# Side-chain substitutions in a minibinder against a cupin domain

The target is an (S)-ureidoglycine aminohydrolase cupin domain-containing protein from Candidatus Aquiluna sp. IMCC13023, or possibly one domain of it. The site is a largely hydrophobic surface of β-strands bordered by loops and a helical segment. All effects reported here are expectations drawn from predicted structures, and real binding may differ.

Target sequence: MNLYETDVTNITEIMAGPWKAIKVVDATPGETLEFSTDGEEHGVFVIEGSFVATIPDGSTFEFKKDMSMTLASGGAASVVAGPEGFKICQVTMRVD

Starting 86-residue binder: SEFEFEFEFEFEEKASPSEIKFVAFLYILLSKAPGASIEEITAFINFLLKIVFGDSSKVKPKGKRYRYKPSSKKFVIIDGDNVRLF

Backbone model:
């Protein structure tokens, strides 16, 4: 298995636990992604590049290599890729 | 404080700064996981290290299970040791 080219969306078939999905996601400069959660939590780690995240109250935050964020159930963020684009690891977890 | 106690892992081999920060991220994320054993958490961390970095540095548990204190905040920013909730 080439770990960088594999999107493992059904992690519970590989190992037990509260995790639901793992993705490595690439974005080009200026590309947007929307994160919203209901009944799950998302974790995002920046492998390369950068983005700016905006949360519902309008606050913005700059993220770059080796920074990360989590969104609890009911959380939301809109991210815009920086001038280098980005590569992230996204982990989705069950919460109950 | 935002966290009630620490969960310690140690790398079996010398790890890069990025690997260390990735494990710290997973540590915070997984502290919220209901019912996961230390063995399950350890296996998951080591699996993700391979996915992200390819050439694995492995961790083993050392110390107490880390548990995230309940909070109404929905968004957490992690920059190394600097953790902020919103």
């Amino acid at each position: 298995m080439n770990l960088y080219e594999t999107d493992v969306t059904n992690i519970t078939e590989i190992m037990a636990g509260p995790w639901k999905a793992i993705k490595v996601v690439d974005a080009t400069p200026g590309e947007t992604l929307e994160f919203s959660t209901d009944g799950e939590e998302h974790g995002v780690f920046v492998i390369e590049g950068s983005f700016v995240a905006t949360i519902p109250d309008g606050s913005t935050f700059e993220f770059k290599k080796d920074m990360s964020m989590t969104l609890a159930s009911g959380g939301a963020a809109s991210v815009v890729a920086g001038p280098e684009g980005f590569k992230i690891c996204q982990v989705t977890m069950r919460v109950d | 404080s935002e966290f009630e106690f620490e969960f310690e892992f140690e790398f079996e081999e010398k790890a890069s700064p990025s690997e260390i920060k990735f494990v710290a991220f997973l540590y915070i994320l997984l502290s919220k996981a209901p019912g996961a054993s230390i063995e399950e958490i350890t296996a998951f961390i080591n699996f993700l290290l391979k996915i992200v970095f390819g050439d694995s540095s492995k961790v083993k548990p050392k110390g107490k299970r880390y548990r995230y204190k309940p909070s109404s905040k929905k968004f957490v920013i992690i920059d190394g040791d600097n953790v902020r909730l919103f």

Each round makes substitutions in the parent sequence, the best binder so far, and is judged against it.

## Round 1: F22Y + V76E

In the binder, Phe22 of helix 1 contacts target Phe45 and Cys89, while Val76 of strand 3 pairs with the backbone of target Thr70. The combination is predicted to be neutral and is not kept. The binder shifts, Tyr22 retains only Phe45, and Glu76 loses steady contact. The contacts do not explain why these losses are tolerated.

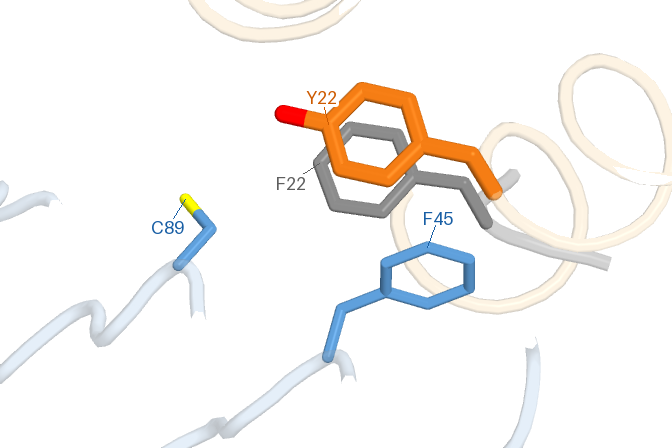
F22Y beside target Phe45 and Cys89, with the old side chain gray, the new one orange and target residues blue. Dashes in these pictures mark polar contacts in a single prediction; the text goes by what most predictions agree on, which may be fewer bonds.

## Round 2: F22I + K74W

Binder Phe22 changes alongside loop residue Lys74, which hydrogen-bonds to the backbone of target Ala72 and Ser73. This variant underperforms in silico. In a shifted pose, Ile22 misses target Cys89 and Trp74 loses the Ser73 bond; either substitution could be responsible.

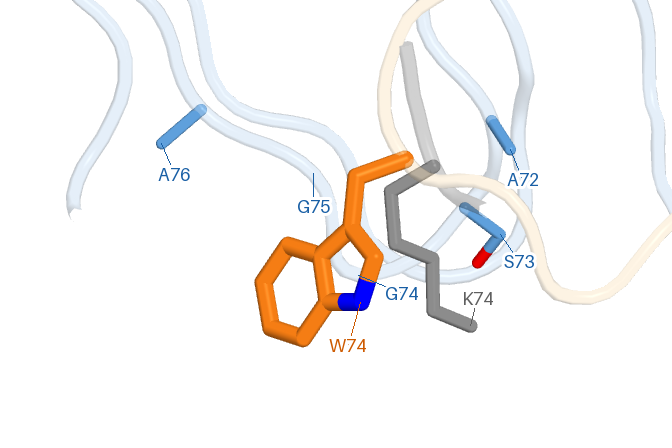
K74W with target residues Ala72 to Ala76.

## Round 3: F25W + K32L

On binder helix 1, Phe25 lies over target Gly43, Val44, Phe45 and Ser68, and Lys32 forms a salt bridge to target Glu41 and a hydrogen bond to Thr70. The pair is predicted to be deleterious. Trp25 keeps the same neighbours, whereas Leu32 disengages, so the lost polar bonds are a plausible cost, although tryptophan's bulk may also contribute.

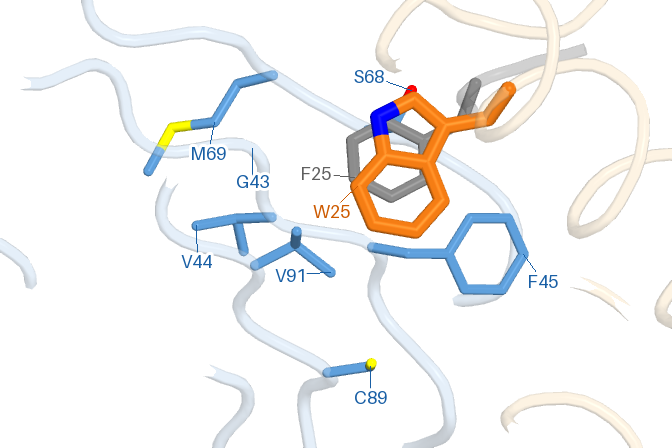
F25W with target Gly43, Val44, Phe45 and Ser68.

## Round 4: F25W + A43W

The same replacement of binder Phe25 now accompanies one at Ala43 of helix 2, which grazes target Met15. In silico, the variant underperforms the parent sequence. Trp25 additionally reaches target Cys89 and Val91, and Trp43 meets target Ile11 and Ile14, but the pose shifts and other helix 1 contacts lapse. The larger rings may gain contact at the expense of overall fit.

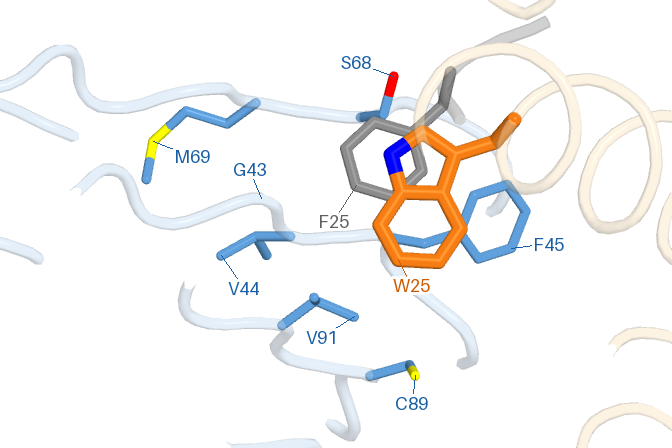
F25W with target Gly43, Phe45, Ser68, Cys89 and Val91.

## Round 5: S18T + I77Q

Binder Ser18, in helix 1, hydrogen-bonds to target Lys65 and Asp66; binder Ile77, in strand 3, rests against target Phe61 and Phe63. The predicted effect is neutral, leaving the parent sequence unchanged. As the binder moves, Thr18 keeps the Asp66 bond and gains target Phe45, perhaps offsetting the disengagement of Gln77.

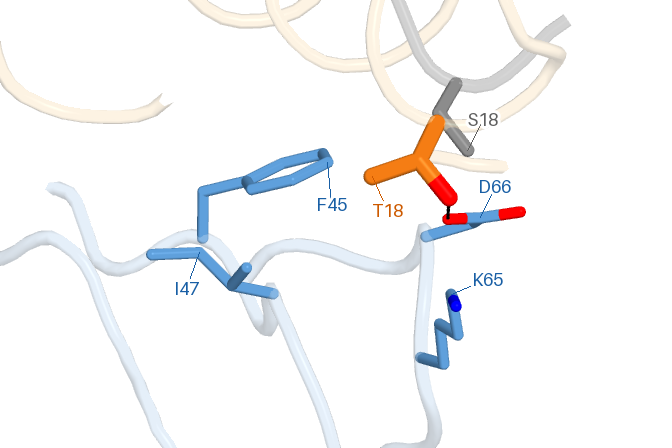
S18T with target Phe45, Ile47, Lys65 and Asp66.

## Round 6: F22L + I78E

Binder Phe22 is replaced together with Ile78 of strand 3, which pairs with the backbone of target Ser68. The result underperforms in silico. The pose shifts, Leu22 holds only target Phe45, and Glu78 makes no lasting contact. Both aliphatic variants at position 22 fare worse than the parent while the tyrosine variant does not, suggesting an aromatic preference, though the accompanying substitutions confound this.

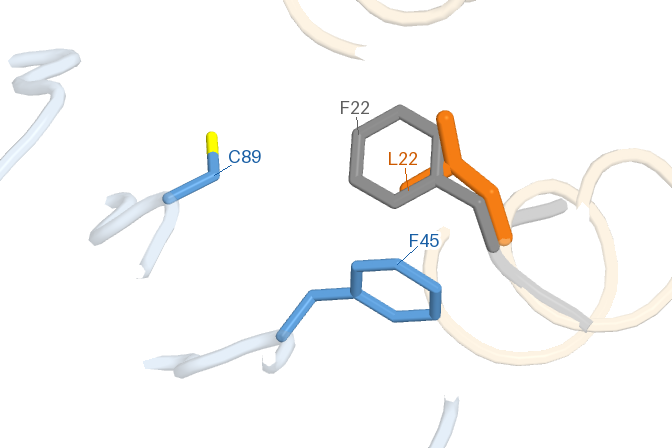
F22L with target Phe45 and Cys89.

## Round 7: A43V + F44W

Next to binder Ala43, Phe44 of helix 2 sits among target Ile11, Met15, Trp19, Ile22 and Val91. Replacing both is predicted to be neutral, and neither change is retained. Val43 still only brushes Met15, while Trp44 contacts target Met15, Gly17, Pro18 and Trp19, apparently exchanging one surface for another.

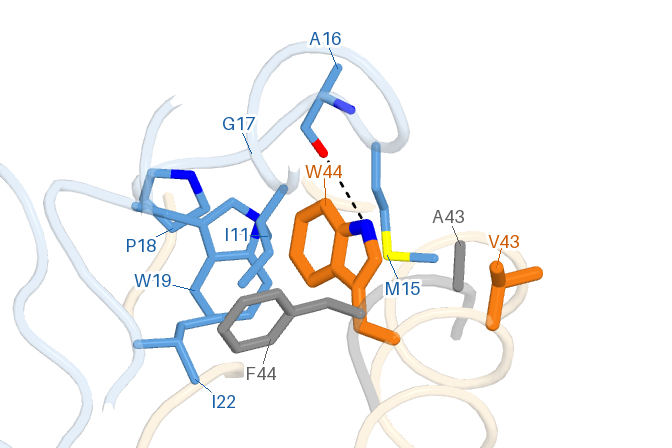
A43V + F44W with target Ile11, Met15, Pro18, Trp19 and Ile22.

## Round 8: I78M + D79S

Binder Ile78 and Asp79, in strand 3, contact target Ser68 and Met67, respectively. The variant roughly matches the parent sequence in silico and is set aside. Both new residues lose steady contact as the pose shifts. New contacts from binder Leu29 to target Trp19, and from binder Leu30 and Ala36 to target Met15, may compensate.

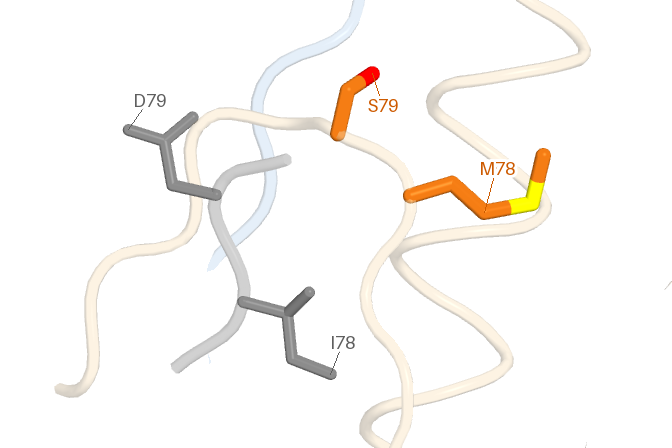
I78M + D79S, with the old binder superimposed on the new pose.

## Round 9: A33Y + L48S

Binder Ala33, in the loop after helix 1, touches target Pro18, and binder Leu48, in helix 2, touches target Ile22. This variant outperforms in silico and becomes the parent sequence. Tyr33 keeps Pro18, reaches target Met93 and Val95, and hydrogen-bonds to target Glu41, while Ser48 scarcely reaches Ile22. Tyrosine's ring and hydroxyl plausibly suit this mixed nonpolar and acidic patch, although its contribution is not isolated.

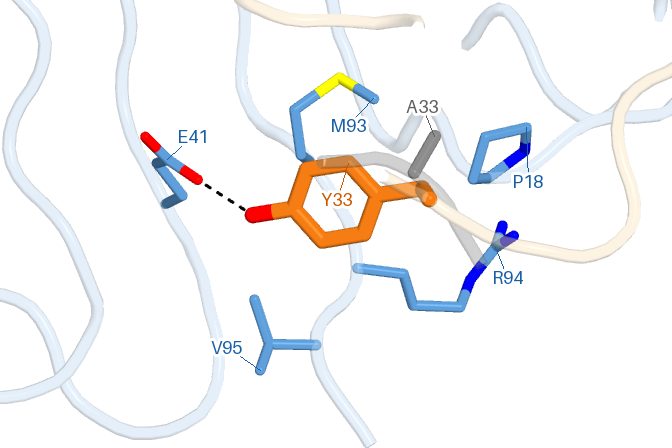
A33Y with target Pro18, Glu41, Met93 and Val95.

## Round 10: F44W + F75Y

Binder Phe44 changes with Phe75 of strand 3, which nestles among target Ile55, Phe61, Phe63, Met69 and Leu71. Together the substitutions are predicted to be deleterious. Tyr75 retains only Ile55 and Leu71, and Trp44 loses target Ile22 and Val91. Since F44W was tolerated in an earlier background, suspicion falls on placing a hydroxyl in a hydrophobic pocket.

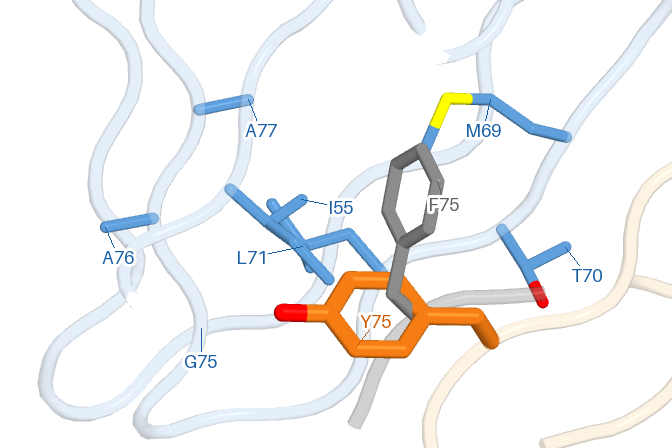
F75Y with target Ile55, Met69 and Leu71.

## Round 11: F47I + I78V

Phe47 of binder helix 2 spans target Thr9, Ile11, Ile14, Met15 and Ile22, and binder Ile78 lies against target Ser68. The variant underperforms in silico. Ile47 contacts target Leu3, Ile11 and Met15, while Val78 keeps only the backbone bond to Ser68. The smaller side chains probably cover these surfaces less fully.

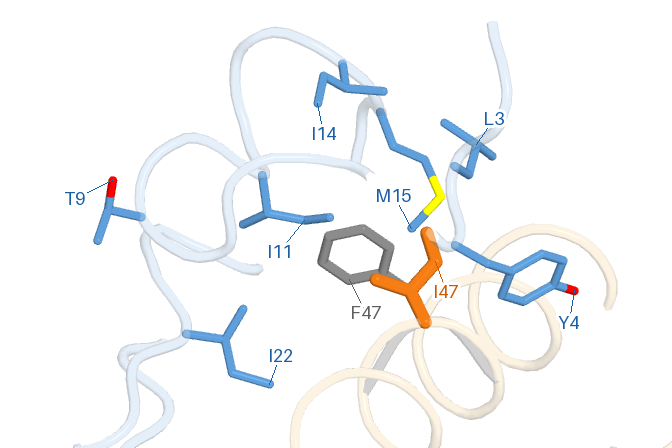
F47I with target Leu3, Ile11, Ile14, Met15 and Ile22.

## Round 12: F25S + I41L

Binder Phe25 covers the target strand from Gly43 to Phe45, and Ile41 of binder helix 2 touches target Trp19. A deleterious effect is predicted. Leu41 preserves its contact, but Ser25 offers only a hydrogen bond to target Ser68, likely a poor substitute for a ring covering the sheet.

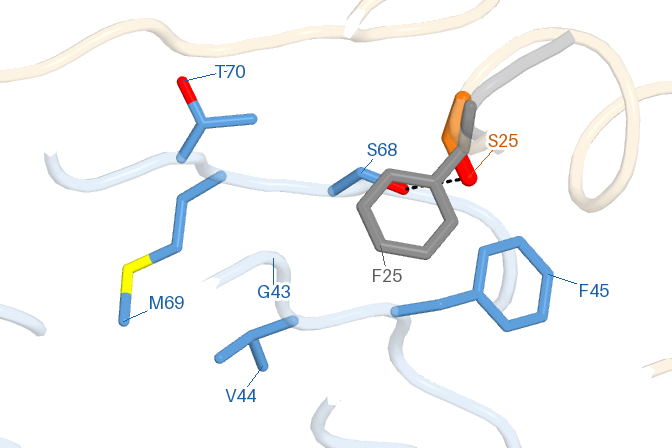
F25S with target Gly43, Val44, Phe45 and Ser68.

## Round 13: F44Y + I51R

Both substitutions fall in binder helix 2, where Phe44 occupies its hydrophobic pocket and Ile51 contacts target Ile22. Relative to the parent sequence, the pair underperforms in silico. Tyr44 keeps only target Met15 and Trp19, and Arg51 instead hydrogen-bonds to the backbone of target Tyr4. Added polarity at either position may disfavor burial.

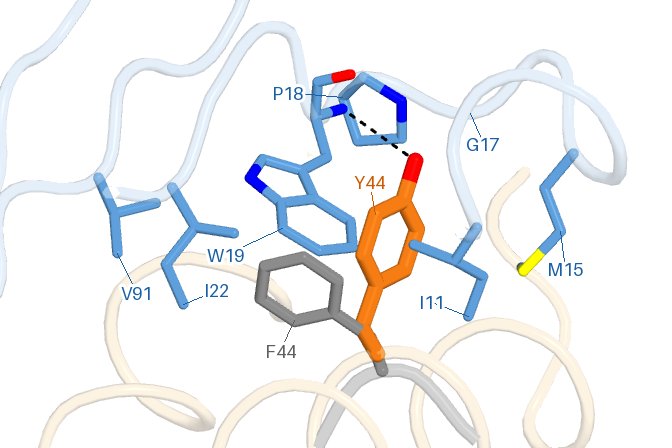
F44Y with target Ile11, Met15, Trp19, Ile22 and Val91.

## Round 14: K21R + L29Q

In binder helix 1, Lys21 touches target Asp66, and Leu29 sits among target Glu41, Gly43, Thr70, Val91 and Met93. These substitutions are predicted to be deleterious. Arg21 maintains its contact, whereas Gln29 retains only Met93, suggesting that an amide fits this part of the sheet less well than leucine.

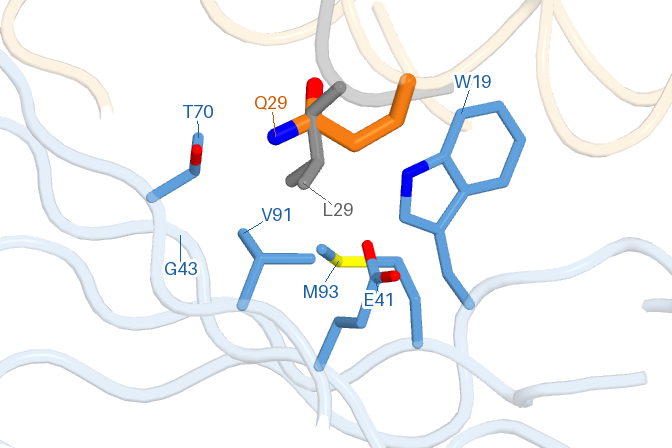
L29Q with target Glu41, Gly43, Thr70, Val91 and Met93.

## Round 15: A36L + V76Q

Binder loop residue Ala36 contacts target Pro18 and Trp19, and binder Val76 pairs with the backbone of target Thr70. The combination is predicted to be beneficial and is carried forward. Leu36 has the same partners and may cover them more fully. Gln76 preserves the backbone pairing, unlike Glu76 earlier, and adds a hydrogen bond to Thr70. Either substitution could supply the gain.

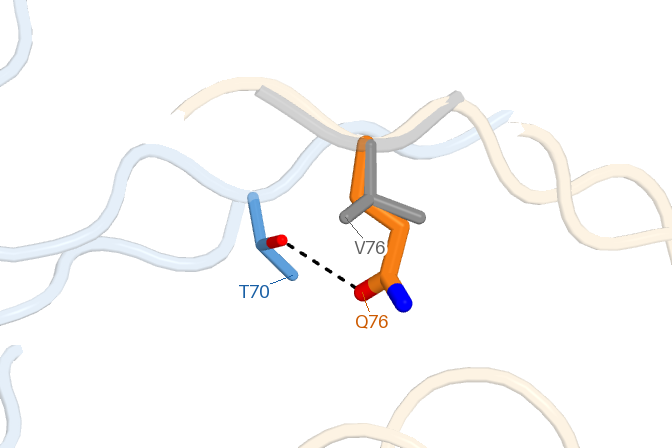
V76Q with target Thr70.

## Round 16: K69R + D79E

Binder Lys69, in a loop, has no persistent target contact, while binder Asp79 touches target Met67. The prediction is neutral, so the parent sequence stands. Arg69 remains unengaged and Glu79 still meets Met67, as might be expected of substitutions that conserve charge.

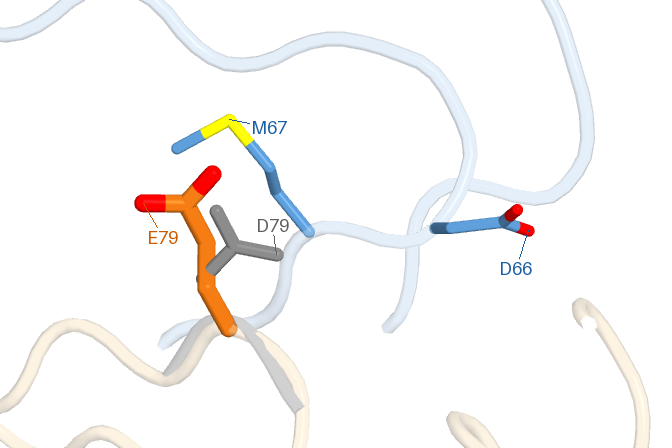
D79E with target Asp66 and Met67.

## Final design: A33Y + A36L + L48S + V76Q

The best design comes from round 15. It outperforms the starting binder in silico, and its interface is predicted with confidence.

Final sequence: SEFEFEFEFEFEEKASPSEIKFVAFLYILLSKYPGLSIEEITAFINFSLKIVFGDSSKVKPKGKRYRYKPSSKKFQIIDGDNVRLF

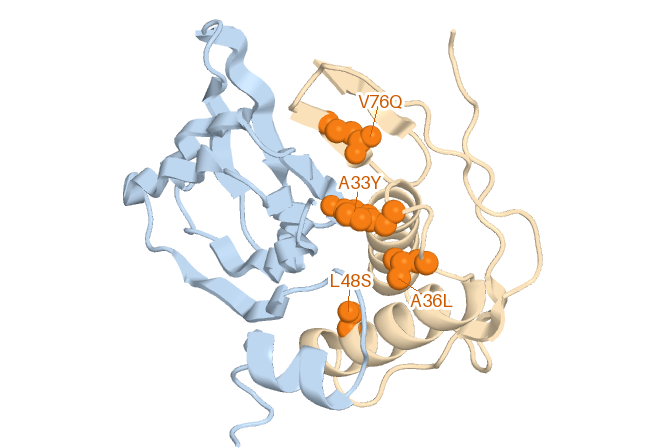
The final complex, with the target pale blue, the binder pale orange and substituted side chains as orange spheres.

The predictions favor a binder that lays hydrophobic side chains from two helices on the target and pairs a strand with it. Binder Phe22, Phe25 and Leu29 cover the target sheet, Phe44 and Phe47 engage target Ile11 and Met15, and binder Phe75 sits against target Ile55, Phe61 and Phe63. Binder positions 74, 76 and 78 supply backbone hydrogen bonds, although some variants lose part of this pairing at no predicted cost.

Around this core, the favored binder has Lys32 and Tyr33 bonding to target Glu41, Leu36 against target Pro18 and Trp19, and Gln76 bonding to target Thr70. Binder positions 18, 48, 69, 77 and 79 appear more tolerant.

Because all substitutions were paired, individual preferences remain inferences. With that caveat, the predictions argue against aliphatic replacements at binder positions 22 and 47, tryptophan or serine at 25, removing the charge at 32, and added polarity at 29, 44 and 75.